Interviewer: The target is a Spy/CpxP family protein refolding chaperone from Geothrix: MKPLLWSTVVLALAALPLAAQPETSRGQRPGRIAQALNLSDAQRTSIRSIREKHRPDLLLKRDAARQAQVSLRAALRNAATPEAQLRALYDTASAARFGMMLARRAVRQEVQAVLTPEQREKAAELRGMARERMRERAG

The starting minibinder is: MEEEIQFLLDSLEINADSFDKEELLAAENKKEFLIRAAENVKDAYDSGEIEEDMYKAFMKYIKKLYKKLS

Computed backbone of the complex, before any changes:
């Protein structure tokens, strides 16, 4: 059984430097978005704090949703499972997914509020470019 | 395959504010990584972080990569 809460936090906002801090860690790089948006030190700290604050709750809700879905699918594959049990498992899975959706929405809203209008516009531009590249790769 | 995995990580990071890169990097193998990526894409779509056309493109690309590993 894989650990559900195992994570090594990579702070997504470790600077690429306008501040010229070399990082030599193999396989770990600062988030490319933070670099492209030219986030201030204060913004980087705020976004890291938001993500760190929400991360335990997000992990618990994601794991609950995943486990509930596994349980539901296993019960559906078992011909002997009573319909009442299937209903209960479905309701548990649905509630867990909704909790996860709301938790992700809250993170998005808090992160976006840290950005300036210009940075939000630049982020939207970068997302558009990334979407086009993904479409090309997907063929 | 490593370039494609890095591209997928970068794309998730730009498109999903609550993306947990460490969770994906903890995958034991490339197939597990792609399963976790697909789950993250679905969660991002369900939470409104990405739109339907981007969801479809991600999923198509992930399936393409998964087939190459079989």
């Amino acid at each position: 059984m894989k650990p559900l809460l195992w994570s090594t936090v990579v702070l997504a906002l470790a600077a690429l430097p306008l501040a010229a801090q070399p990082e030599t860690s193999r396989g770990q790089r600062p988030g490319r978005i933070a670099q492209a948006l030219n986030l201030s030190d204060a913004q980087r700290t705020s976004i890291r704090s938001i993500r760190e604050k929400h991360r335990p709750d997000l992990l618990l809700k994601r794991d609950a949703a995943r486990q509930a879905q596994v349980s539901l699918r296993a019960a559906l594959r078992n011909a002997a499972t009573p319909e009442a049990q299937l209903r209960a498992l479905y309701d548990t899975a649905s509630a867990a997914r909704f909790g996860m959706m709301l938790a992700r929405r809250a993170v998005r809203q808090e992160v976006q509020a840290v950005l300036t209008p210009e940075q939000r516009e630049k982020a939207a531009e970068l997302r558009g470019m990334a979407r086009e590249r993904m479409r090309e790769r997907a063929g | 395959m490593e370039e494609e995995i890095q591209f997928l990580l970068d794309s998730l990071e730009i498109n999903a504010d609550s993306f947990d890169k460490e969770e994906l990097l903890a995958a034991e193998n490339k197939k597990e990584f792609l399963i976790r990526a697909a789950e993250n894409v679905k969660d991002a779509y369900d939470s409104g972080e990405i739109e339907e056309d981007m969801y479809k493109a991600f999923m198509k690309y992930i399936k393409k990569l998964y087939k190459k590993l079989s």

Every structure and effect on binding discussed here is computed, not measured.

Does D46→K favour or disfavour binding? In binder helix 3, D46 grazes the target's R97 and M101.

Designer: It disfavours predicted binding, so the starting design remains the baseline. The lysine finds no steady partner, and the binder sits differently. A positive charge probably suits the neighbourhood of R97 poorly.

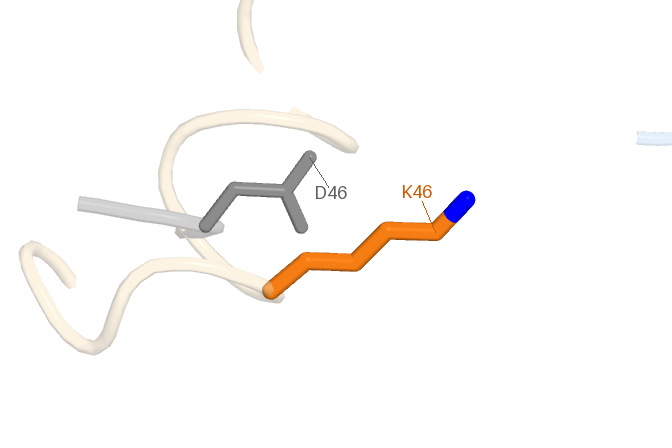
D46→K, with the old binder laid onto the new pose, the old side chain gray and the new orange; target residues, blue in close-ups, are too distant to appear. In every panel, a dashed line is a polar contact in that particular model; a bond that most other predictions lack is treated as absent in the text.

Interviewer: What's the outcome of E23→Y? E23, in helix 2, forms a salt bridge with target R62.

Designer: A large predicted reduction. The mutant cannot be placed reliably on the target, plausibly because neutral tyrosine cannot replace that charge pairing.

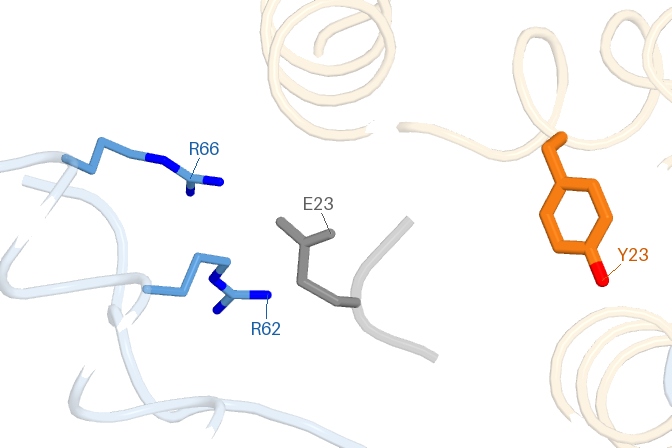
E23→Y laid onto the baseline pose, beside target R62 and R66.

Interviewer: D43, in helix 3, brushes target R62, M100 and R104. Y61, in helix 4, rests against target M134, R137 and A138 and hydrogen-bonds to R137. D43→S + Y61→K would impair recognition: true or false?

Designer: True, as modelled. In a different pose, S43 has no lasting contact and K61 only skims M134. Losing the ring's packing may matter, but either edit could be responsible.

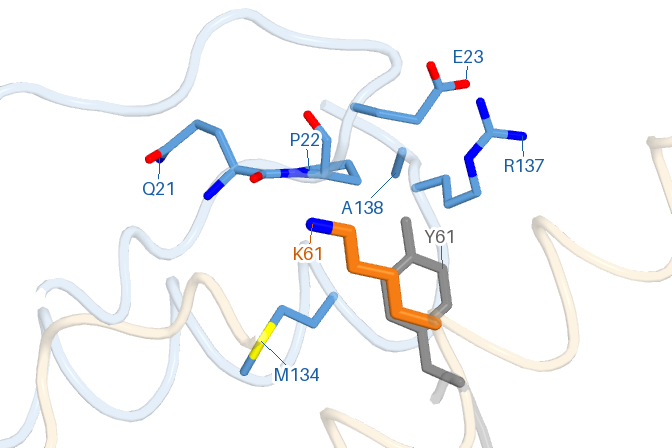
Y61→K, with target residues including M134, R137 and A138.

Interviewer: Does Y61→D alone, replacing that same ring, favour or disfavour binding?

Designer: It strongly disfavours predicted binding, leaving no dependable pose. Aspartate is probably too short and polar to cover M134 and the stem of R137.

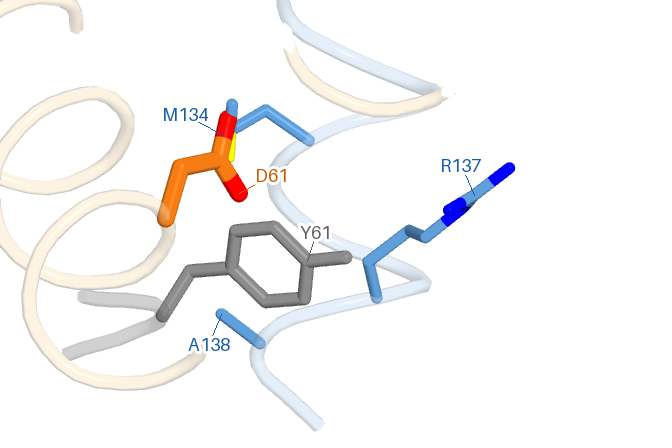
Y61→D laid onto the baseline pose, beside target M134, R137 and A138.

Interviewer: What comes of E22→F? This helix 2 glutamate has no steady target contact.

Designer: A large reduction in expected binding. The pose changes, and phenylalanine also lacks a steady partner, so direct contacts don't explain the loss.

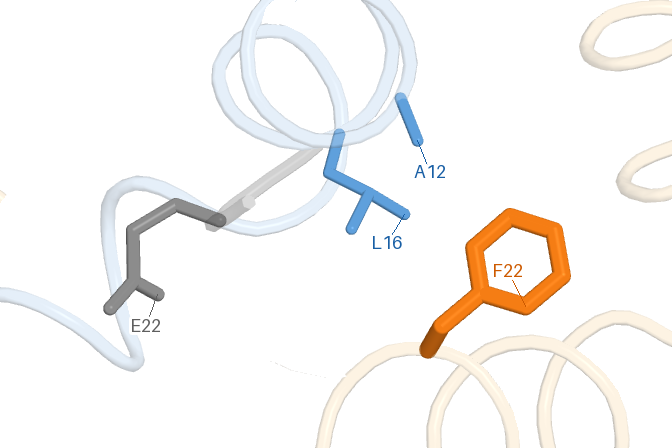
E22→F, with the old binder laid onto the new pose, near target A12 and L16.

Interviewer: Would D43→K impair recognition? That is the aspartate lightly touching target R62, M100 and R104.

Designer: Yes, severely in the prediction, and no convincing pose emerges. Lysine likely meets repulsion from the surrounding arginines.

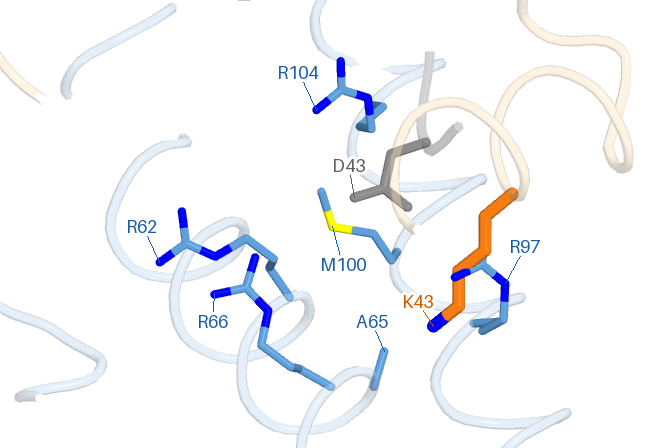
D43→K laid onto the baseline pose, with target residues including R62, R66, M100 and R104.

Interviewer: Does Y61→E favour or disfavour binding, given the tyrosine's contacts with target M134, R137 and A138?

Designer: It disfavours modelled binding, though less than aspartate does. Glutamate still lies against M134 and R137, perhaps thanks to its extra length, but the hydrogen bond and A138 contact go. The pose shifts, also separating binder S47, A57 and K60 from target R104, R135 and G139, respectively.

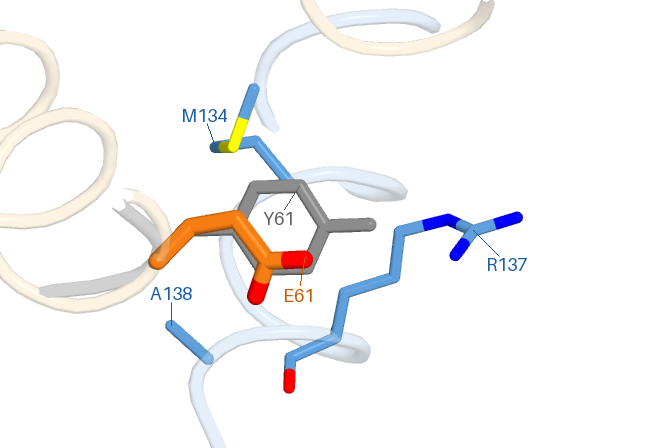
Y61→E, with the old binder laid onto the new pose, beside target M134, R137 and A138.

Interviewer: In helix 1, L8 grazes target M134 and E13 leans on target I33. What's the outcome of L8→M + E13→L?

Designer: No meaningful change is predicted, and neither edit is kept. M8 and L13 only brush those respective partners, while a shifted pose costs binder D10 and S47 their packing against target R32 and R104. Neither new side chain seems buried enough to add much.

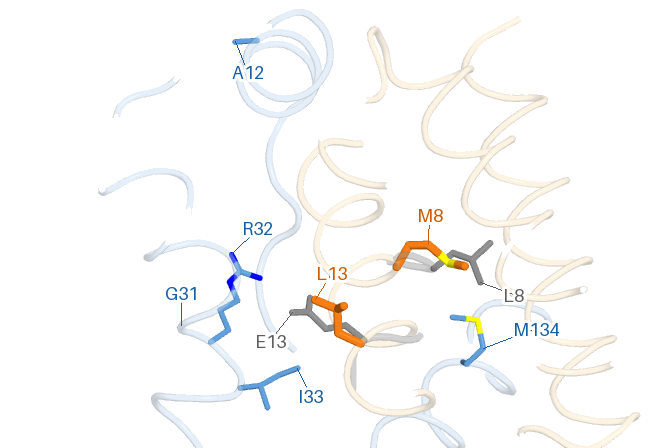
L8→M + E13→L, with target residues including R32, I33 and M134.

Interviewer: Loop residue D20 packs and pairs its charge with target R55, while D53 in helix 4 bridges to target R135. Would D20→N + D53→W impair recognition?

Designer: Yes, predicted recognition falls sharply, with no reliable placement. Removing both acids probably breaks their salt bridges, though this mutant cannot apportion the cost.

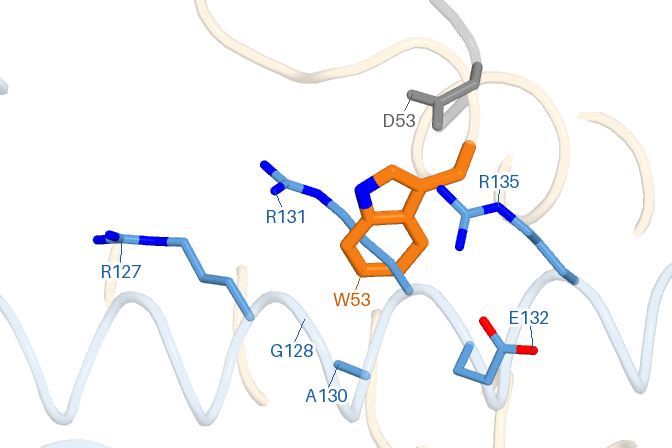
D53→W laid onto the baseline pose, with target residues including R131 and R135.

Interviewer: Does E23→V, at the salt bridge to target R62, favour or disfavour binding?

Designer: It heavily disfavours computed binding, and the pose is uncertain. Small valine fares like bulky tyrosine, suggesting that the missing charge matters more than size.

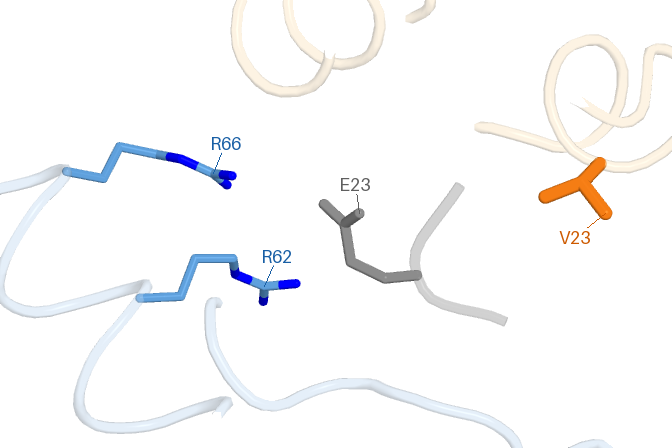
E23→V laid onto the baseline pose, beside target R62 and R66.

Interviewer: What's the outcome of D20→Y, replacing the loop's partner for target R55?

Designer: A large predicted reduction, without a trustworthy pose. Here D20 changes alone, supporting the idea that an acid belongs opposite R55.

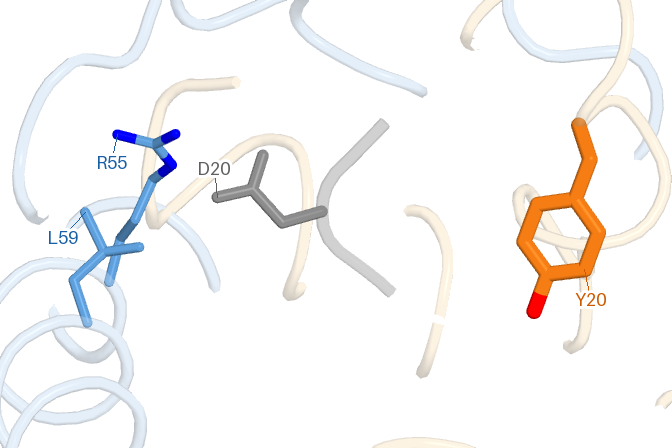
D20→Y laid onto the baseline pose, beside target R55 and L59.

Interviewer: K42, in helix 3, has no lasting target contact. K42→I would impair recognition: true or false?

Designer: True, and the modelled loss is large. No clear pose emerges, and the contacts offer no explanation.

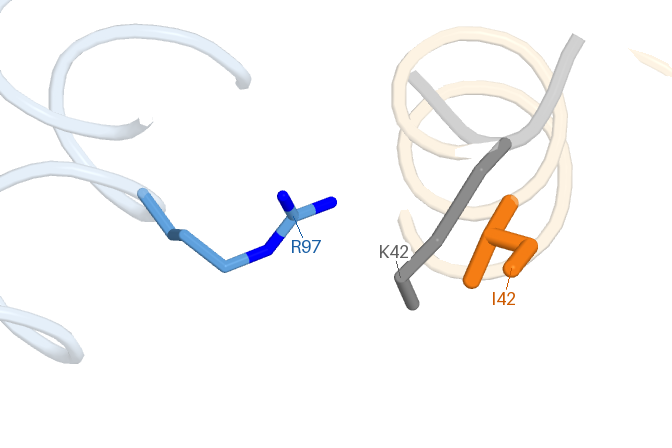
K42→I laid onto the baseline pose, near target R97.

Interviewer: Loop residue S18 hydrogen-bonds to target R104 and nestles against it and V107. F58, in helix 4, contacts target M134. Does S18→D + F58→A favour or disfavour binding?

Designer: It disfavours predicted binding. In a different pose, D18 pairs with target R133 and R137, while A58 scarcely reaches M134. The new salt bridges apparently don't compensate for the original fit, though the edits' effects can't be separated.

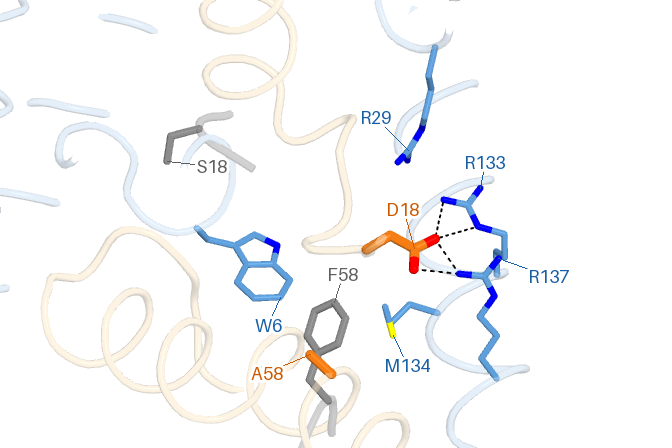
S18→D + F58→A, with the old binder laid onto the new pose and target residues including R133, M134 and R137.

Interviewer: N15, in helix 1, skims target R127, A130 and R131, while K30, in helix 3, has no steady partner. What comes of N15→Q + K30→P?

Designer: A large predicted improvement, and both edits enter the baseline. Q15 settles against A130 and R131, and P30 against target W6. Binder I14 gains contact with A130, and binder E22 and E49 form salt bridges with target R55 and R108, though binder S47 and A57 lose some packing. Glutamine's reach may help, as may proline's ring meeting tryptophan, but neither edit is isolated.

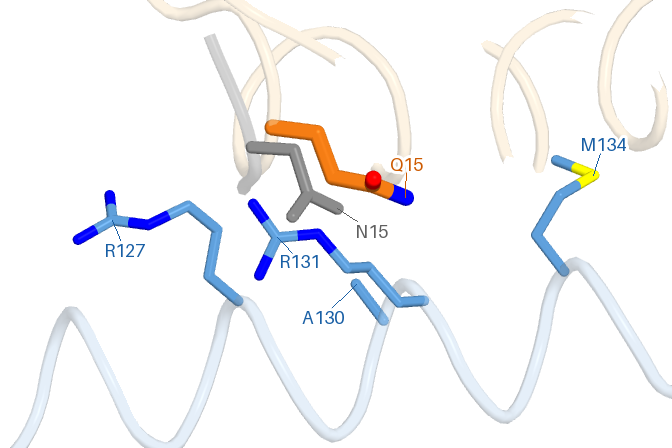
N15→Q, beside target R127, A130, R131 and M134.

Interviewer: On this baseline, would D53→W alone impair recognition? D53 still pairs with target R135.

Designer: Yes, expected recognition weakens. Tryptophan lies against target R131 and R135, but the pose shifts, and binder S18, M54 and K60 lose interactions. Added bulk seems a poor substitute for the salt bridge.

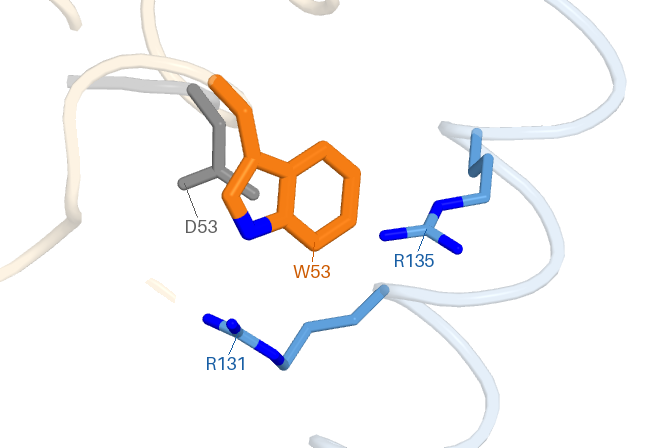
D53→W, beside target R131 and R135.

Interviewer: D43 now rests against target R62 and M100 and bridges to R66 and R104. Does D43→G favour or disfavour binding?

Designer: It disfavours computed binding. The binder sits differently, with glycine offering only a backbone hydrogen bond to R66. Alongside the serine and lysine mutants, this suggests the arginine cluster prefers an acid.

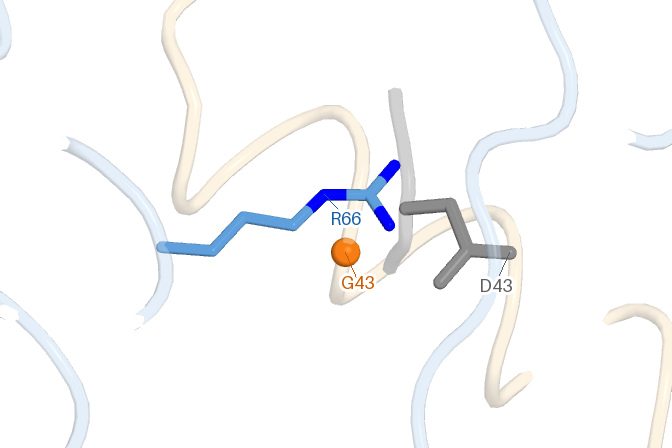
D43→G, with the old binder laid onto the new pose, beside target R66.

Interviewer: What's the outcome of I5→W, at a helix 1 position without steady target contact?

Designer: No meaningful shift in predicted binding, so the baseline stands. The tryptophan meets target W6, while binder E49 loses its bridge to target R108. Those changes may offset each other.

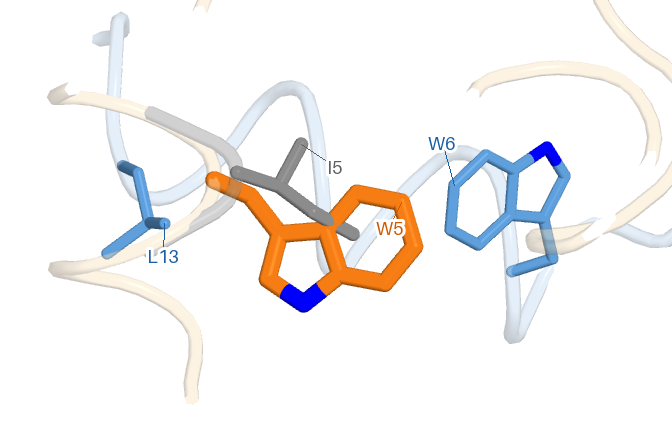
I5→W, beside target W6 and L13.

Interviewer: A44, in helix 3, just reaches target R104. A44→L would impair recognition: true or false?

Designer: False; modelled recognition improves, and the edit is kept. Leucine presses against R104, probably covering the arginine's hydrocarbon stem better than alanine can. Binder D17 gains a hydrogen bond to target Q112, although binder E49 loses its bridge to R104.

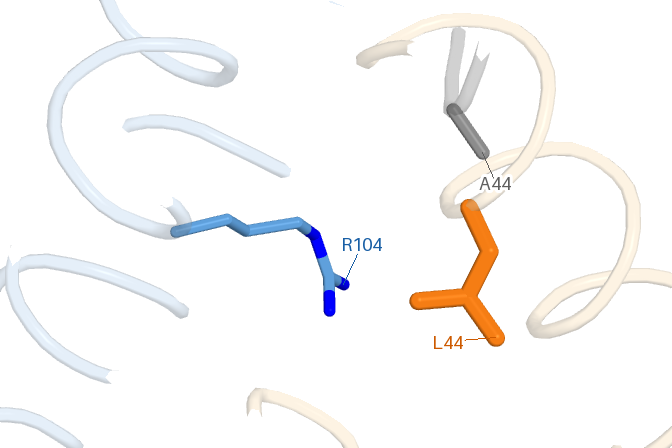
A44→L, beside target R104.

Interviewer: Which design comes out best overall?

Designer: The one carrying N15→Q + K30→P + A44→L, predicted to bind far better than the start, with a confidently modelled interface: MEEEIQFLLDSLEIQADSFDKEELLAAENPKEFLIRAAENVKDLYDSGEIEEDMYKAFMKYIKKLYKKLS

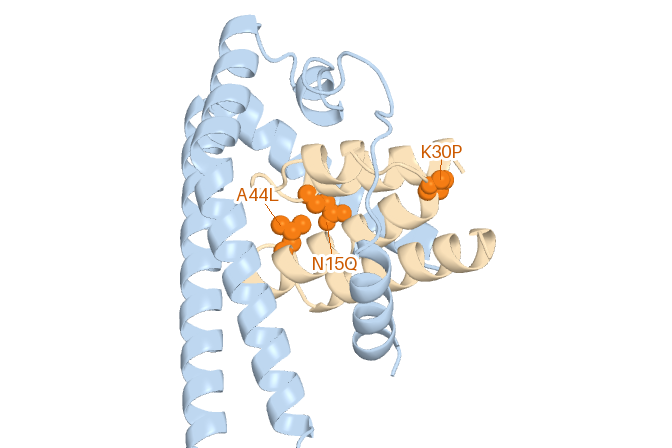
The final complex, with the target pale blue, the binder pale orange and side chains that differ from the start as orange spheres.

Interviewer: What does this target want from a binder?

Designer: The predictions favour acids facing its many arginines. The best-supported are binder D20 opposite target R55, E23 opposite R62, D43 opposite R66 and D53 opposite R135.

They also favour close packing amid those charges. Binder F7, M54, F58 and Y61 gather around target M134, and tyrosine at 61 outperforms each replacement tried. Binder I14 lies against target I33 and L126, while small, polar S18 and nonpolar L44 meet target R104. Binder Q15 and P30 are supported as a pair.

The predictions argue against trading those acids for neutral side chains, placing lysine at 43 or 46, or removing the ring at 61. Even positions without steady contacts call for care, since hydrophobic replacements at 22 and 42 sharply reduce the starting design's predicted binding.